Scientist: A glutamate in a loop of our target, the bacterial UPF0102 protein UW61_C0043G0005, is touched by both chains of the starting antibody Fv.

The target sequence is: MKKLNTEMGRRGEKIASEFLAKKGYRILARNFRTRFGEIDLIAAKDGILVFVEVKLKVGDDFGTPEEMIDRKKVRQIEKTAQSFLMENPEYESRYESLRIDAVCIVLDAGGQVKRISQYENIGF

The starting Fv is: VH: QVQLVQSGAEVKKPGASVKVSCKAFGYDNLYAKYHWVRQAPGQGLEWVGWIRLFTGKTNYAQKFQGRVTMTRDTSISTAYMELSRLRSDDTAVYYCARPNEDTQESGGLAYWGQGTMVTVSS VL: DIQMTQSPSSVSASVGDRVTIACRASQSVSNKLNWYQQRPGKAPQLLIYAASSLASGVPSRFSGSGSGTDFTLTINSLQPEDFATYYCQQGYSFPYTFGGGTKLEIK

Predicted complex (target, then binder):
Amino acid sequence: MKKLNTEMGRRGEKIASEFLAKKGYRILARNFRTRFGEIDLIAAKDGILVFVEVKLKVGDDFGTPEEMIDRKKVRQIEKTAQSFLMENPEYESRYESLRIDAVCIVLDAGGQVKRISQYENIGF
Amino acid sequence: QVQLVQSGAEVKKPGASVKVSCKAFGYDNLYAKYHWVRQAPGQGLEWVGWIRLFTGKTNYAQKFQGRVTMTRDTSISTAYMELSRLRSDDTAVYYCARPNEDTQESGGLAYWGQGTMVTVSS
Amino acid sequence: DIQMTQSPSSVSASVGDRVTIACRASQSVSNKLNWYQQRPGKAPQLLIYAASSLASGVPSRFSGSGSGTDFTLTINSLQPEDFATYYCQQGYSFPYTFGGGTKLEIK
């Protein structure tokens, strides 16, 4: 059970990072954790630093980004992002703008990727 | 689109301080850096520094270090620039500005406030 | 700090003329060079970003070129509304620095 959940989490992050890389994002960090929470992926494209939440589900789920990631989770990601920038001041300086995104992955019953969607700018 | 609206003109005596505000309207206002740029009458443009509203982090040009303080109020998407120990050569129009999605990698400032005239007269 | 040198400091031209303005950086700024137009009494407006990319809403008679240390703004077929002051700015490193400006005057 724990082993399976960890494996699915790692797979979700791998799928999300490859998806973002194909769209021209450079992956800068993975699984950044503080006492406030965790950020699954930190990526950059076109001078924007993007904090990415990865969601992985099996089956048919018709949720919107708001239905999948609530405001409490967004605030947690924001606090964790502030900690990341505090620990990595070069990123604070380098990037003119920041963004919080979600990458939502739906697998079919056979474990194959059915859908990947990126929802940009889910902060505030 | 993004719109930046600045506080009104100020007249100050030497030795005083001035605090200029820049309120942002539109999309993605808290995550960008807000740059302050000034222009003395008949002169060119001079970068003062930036603040990111989200983090409150700042970067000041060396010339202003120790005299400038940039702050923000994230609840109203507003940046502030305070300049202390004013001198007559601080007389200038003070602009806030920020990049947009296309210009941010180059440091191009796509959005500008209308400017705030600060006059320091003895 | 990266020094930005603009030339000429002023130029007199007629409607319909082609005008070029040069900007030189004291060290390479890659393509992180931006151009602004400032009309009297107004805030600067971004014209060109990343050396050659036209900002939104800017007429196609404006163009930029160059990389590294040497950059040029070109205005083809000058219009009455183009009489203004032009500034270059490097966005490569802080502090951001501007050229001294080029005042474009009607002949």

HC and LC mark the antibody's heavy and light chains, each numbered sequentially. What surrounds that glutamate?

Colleague: Target Glu96 lies between a helix bearing Glu92 and Ser93 and a strand bearing Ser97 and Leu98. Structures and outcomes here are computed rather than measured, with each replacement's effect inferred from how a prediction rates the interface.

Scientist: What happens with HC W50Y and T55N, in CDR-H2?

Colleague: The modelled interface deteriorates sharply. HC Thr55 originally hydrogen-bonds to target Glu92, while HC Trp50 only grazes that helix. The variant has no reliable pose, and I can't separate the two replacements.

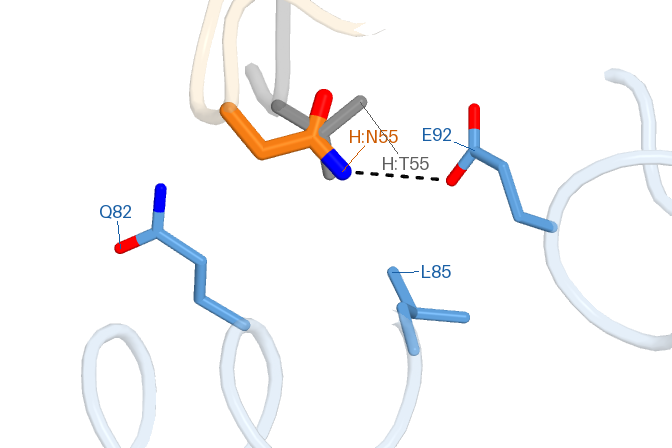
HC T55N is shown with the old side chain gray, the new one orange, and target Gln82, Leu85 and Glu92 blue. Here and below, any dashes link polar atoms that lie close in one sampled model; the text counts only contacts that most of the models share.

Scientist: And HC A32T, in CDR-H1?

Colleague: The modelled interface improves greatly, making this design the current lead. Alanine hardly reaches the target, whereas threonine hydrogen-bonds to target Ser97 and the Glu96 backbone. Its small, hydroxyl-bearing side chain seems well suited to these polar partners.

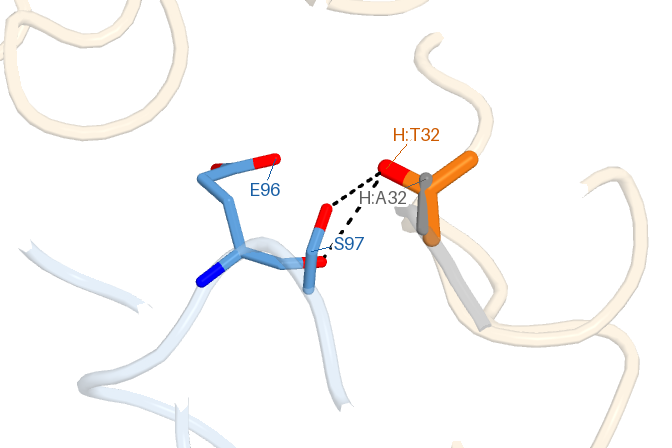
HC A32T appears beside target Glu96 and Ser97.

Scientist: Keeping HC Thr32, what about HC Y31V with R52M?

Colleague: That pair makes the modelled interface deteriorate badly. In CDR-H1, HC Tyr31 hydrogen-bonds to target Glu78. In CDR-H2, HC Arg52 forms a salt bridge with target Glu92 and hydrogen-bonds to the backbone of Glu92, Tyr95 and Glu96. Neither new side chain offers that chemistry, though no dependable pose shows what they do instead.

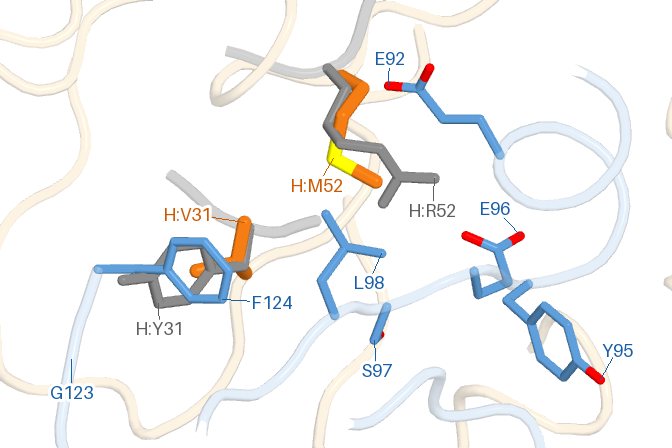
HC Y31V and R52M are drawn with target Glu92, Glu96, Leu98 and Phe124.

Scientist: And HC Y31V alone?

Colleague: Again the modelled interface deteriorates severely. Valine still rests against target Leu98 and Phe124, but loses the hydrogen bonds to Glu78 and to the Leu98 and Phe124 backbones. HC Leu30 and Phe54 also lose contacts, so the tyrosine may help position its surroundings.

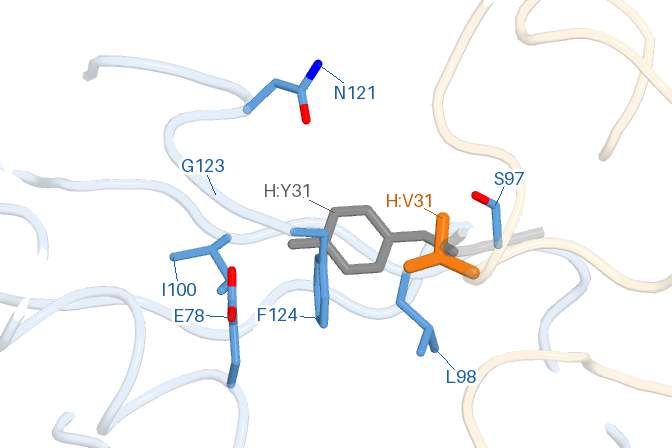
HC Y31V is shown among target Glu78, Leu98, Gly123 and Phe124.

Scientist: How about HC T32V with E105P, in CDR-H3?

Colleague: The modelled interface deteriorates. Valine resembles threonine in shape but lacks the hydroxyl, and the hydrogen bonds to target Glu96 and Ser97 disappear. Proline removes a negative charge near target Asp46 but gives up contact with Gly47. The missing hydroxyl is a plausible cause, although proline may contribute.

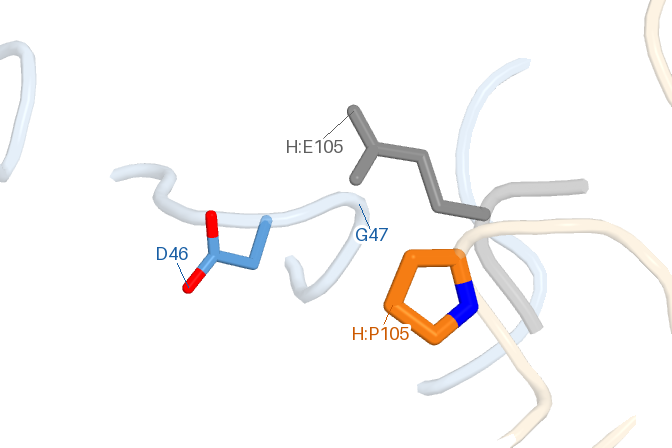
HC E105P sits beside target Asp46 and Gly47.

Scientist: What do HC Y31E and T32Y do together?

Colleague: They cause a large deterioration in the modelled interface. HC Glu31 touches target Leu98 and Phe124, and HC Tyr32 leans on target Ser97, but both positions lose their hydrogen bonds. Contact alone apparently can't substitute, and an acid may be unwelcome near target Glu78.

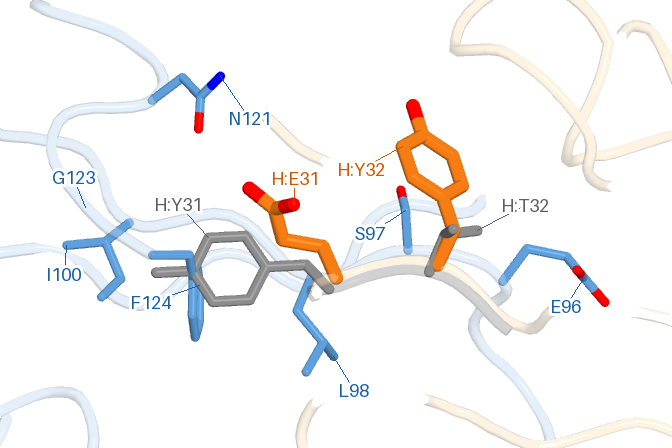
HC Y31E and T32Y appear with target Glu96, Ser97, Leu98 and Phe124.

Scientist: What about HC F54V, in CDR-H2?

Colleague: Here the modelled interface deteriorates. Phenylalanine lies against target Glu78, Gln82 and Leu98, with its backbone hydrogen-bonded to Gln82. Valine meets target Phe124 instead, and HC Tyr31 loses its bond to target Glu78. The short, branched side chain probably can't reach the helix bearing target Gln82.

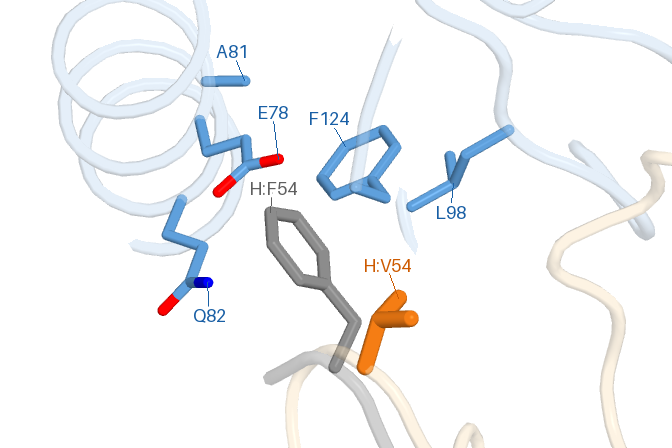
HC F54V is drawn with target Glu78, Gln82, Leu98 and Phe124.

Scientist: And HC Q104L with E105R, both in CDR-H3?

Colleague: The modelled interface is essentially unchanged, so the current lead stays. Leucine trades glutamine's hydrogen bond to target Ser97 for added packing against Gly47 and Ser97. Arginine removes the like-charge pairing with target Asp46 but forms no salt bridge. Elsewhere, HC Thr32 loses its bond to target Ser97, while HC Lys33 gains a salt bridge to target Glu96. Gains and losses may cancel.

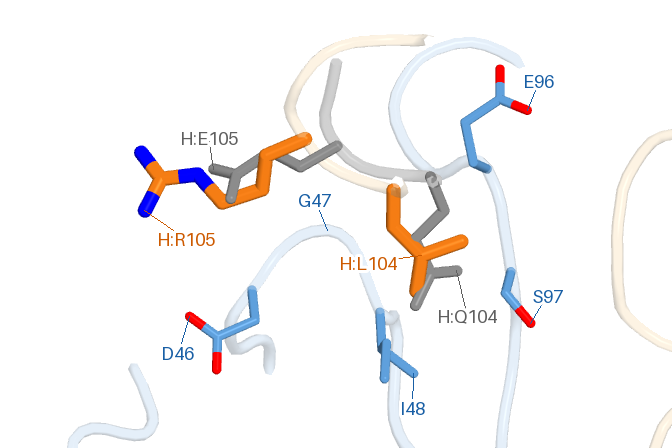
HC Q104L and E105R are shown near target Asp46, Gly47, Ile48 and Ser97.

Scientist: How does the design with HC H35D and W50S fare?

Colleague: Its modelled interface deteriorates steeply, and its placement is uncertain. HC His35 hydrogen-bonds to target Glu96 in the current lead, so aspartate would likely put acid against acid. Shrinking HC Trp50 could also remove support within the antibody, despite its marginal target contact.

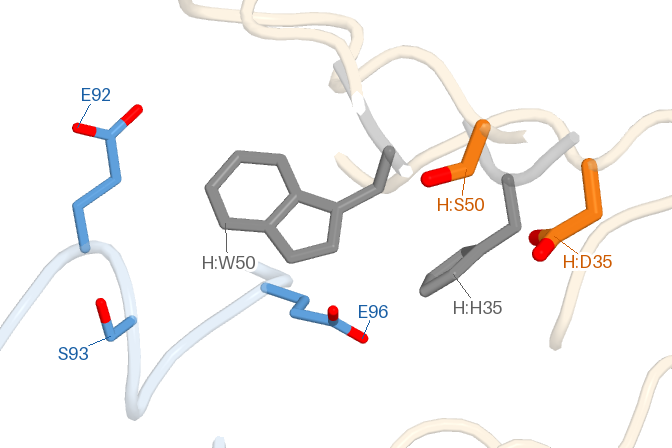
HC H35D and W50S appear with target Glu92, Ser93 and Glu96.

Scientist: What about LC Y96L, in CDR-L3?

Colleague: The modelled interface deteriorates heavily. LC Tyr96 hydrogen-bonds to target Glu96, whereas leucine makes no lasting target contact. HC Lys33 gains a salt bridge to that glutamate, but this apparently can't make up for the tyrosine's reach and hydroxyl.

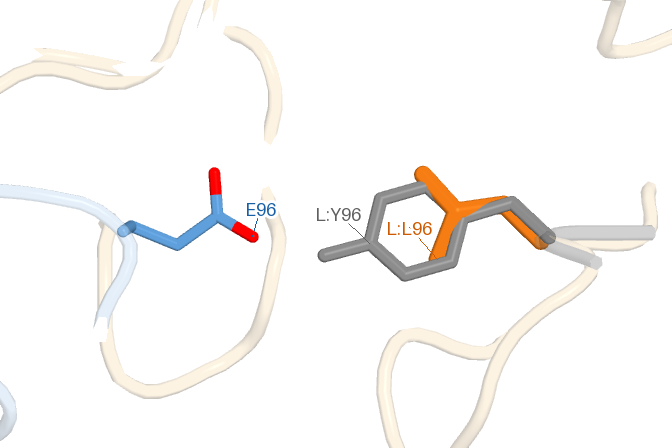
LC Y96L is shown beside target Glu96.

Scientist: And HC K33L with F54L?

Colleague: A large deterioration of the modelled interface follows. In CDR-H1, HC Lys33 hydrogen-bonds to the backbone of target Glu92 and Ser93, which a leucine side chain cannot do. The ring of HC Phe54 goes too, and without a trustworthy pose I can't apportion the loss.

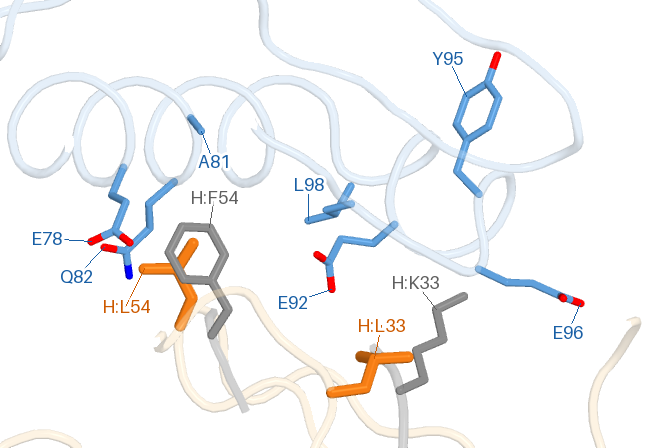
HC F54L and K33L are drawn with target Glu78, Gln82, Glu92 and Glu96.

Scientist: What about HC D28M with K33I, both in CDR-H1?

Colleague: The modelled interface deteriorates greatly here too, leaving no reliable pose. HC Asp28 only brushes target Leu98, so losing the lysine's hydrogen bonds and positive charge is the likelier cause, though that replacement isn't isolated.

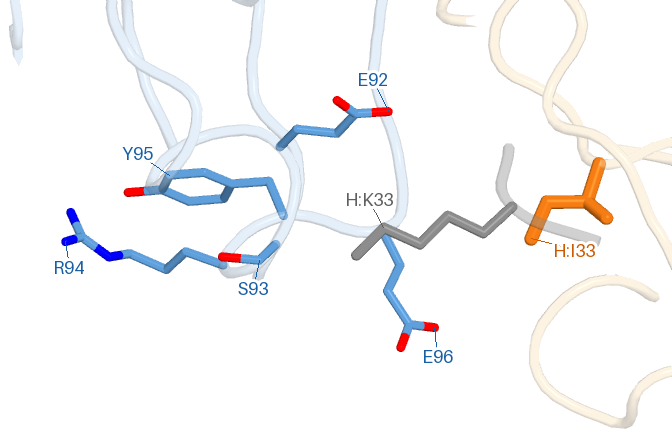
HC K33I appears beside target Glu92, Ser93 and Glu96.

Scientist: And HC K33Q with F54Y?

Colleague: With those, the modelled interface deteriorates drastically. Glutamine can donate hydrogen bonds, but it is shorter than lysine and brings no charge to this acidic patch. Tyrosine adds a hydroxyl to a ring that lies against target Glu78 and Gln82. Either could matter, and the new contacts are too uncertain to say.

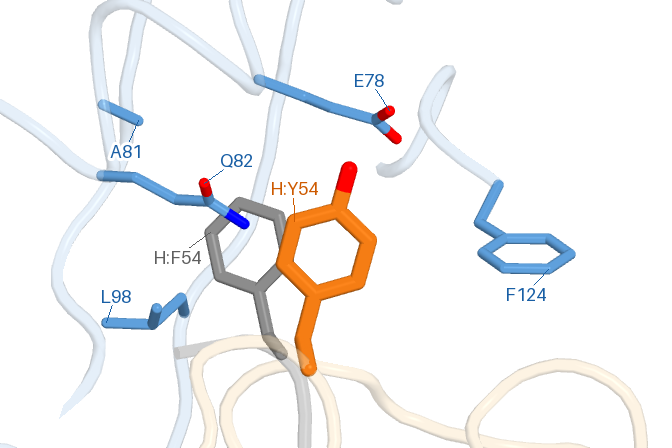
HC F54Y, laid onto the earlier design's pose, is shown with target Glu78, Gln82 and Leu98.

Scientist: What does HC Y31F do?

Colleague: The modelled interface deteriorates sharply. Phenylalanine keeps the packing and backbone pairing with target Leu98, but loses the hydrogen bond to Glu78 and the contacts with Gly123 and Phe124. Only a hydroxyl is removed, suggesting that it anchors the ring.

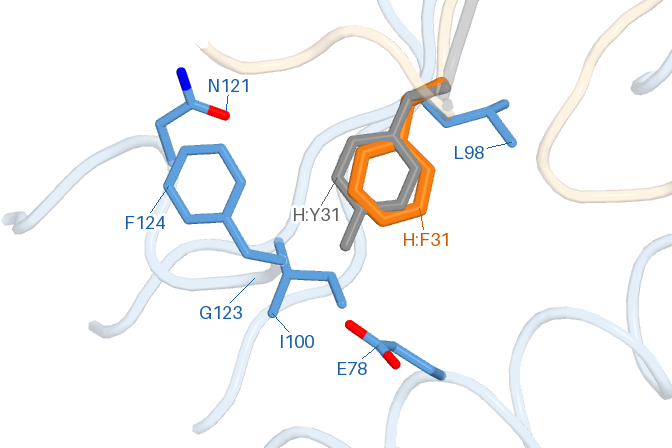
HC Y31F is drawn among target Glu78, Leu98, Gly123 and Phe124.

Scientist: And HC F54L with Q104A?

Colleague: The modelled interface improves, and this becomes the current lead. Leucine retains packing against target Gln82 but loses phenylalanine's other contacts. Alanine gives up the bond to target Ser97 and scarcely touches anything. Meanwhile, HC Glu101 gains contact with target Ile48, and HC Tyr31 packs against target Glu78, although some contacts with target Phe124 vanish. Smaller side chains may let their neighbours settle, but neither replacement can take sole credit.

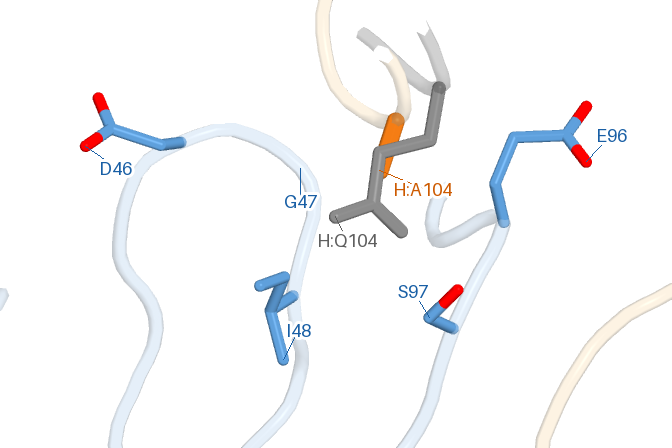
HC Q104A appears with target Gly47, Ile48, Glu96 and Ser97.

Scientist: Which design is best overall?

Colleague: The one carrying HC A32T, F54L and Q104A, whose modelled interface is confidently predicted and greatly improved over the start.

Its sequence is: VH: QVQLVQSGAEVKKPGASVKVSCKAFGYDNLYTKYHWVRQAPGQGLEWVGWIRLLTGKTNYAQKFQGRVTMTRDTSISTAYMELSRLRSDDTAVYYCARPNEDTAESGGLAYWGQGTMVTVSS VL: DIQMTQSPSSVSASVGDRVTIACRASQSVSNKLNWYQQRPGKAPQLLIYAASSLASGVPSRFSGSGSGTDFTLTINSLQPEDFATYYCQQGYSFPYTFGGGTKLEIK

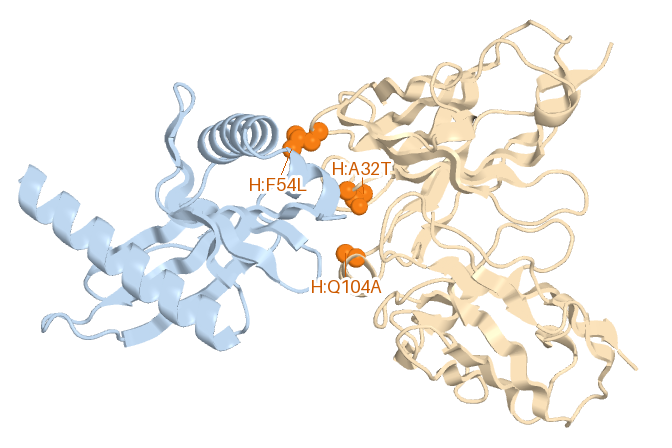
The whole complex shows the target in pale blue, the binder in pale orange, and side chains that differ from the start as orange spheres.

Scientist: So what does this target want from a binder?

Colleague: The predictions favor hydrogen-bond donors facing its glutamates and exposed backbone. Single replacements support HC Tyr31 at target Glu78, HC Thr32 at target Glu96 and Ser97, and LC Tyr96 at target Glu96. Paired replacements suggest, less directly, keeping HC Lys33, His35 and Arg52 around target Glu92 and Glu96, along with HC Trp50 and Thr55.

They also favor a hydrophobic side chain at HC position 54 that reaches target Gln82, with leucine doing best when accompanied by HC Ala104. They argue against valine at HC position 54, removing the key hydroxyls, giving up the positive charges, or adding acids opposite the target's glutamates.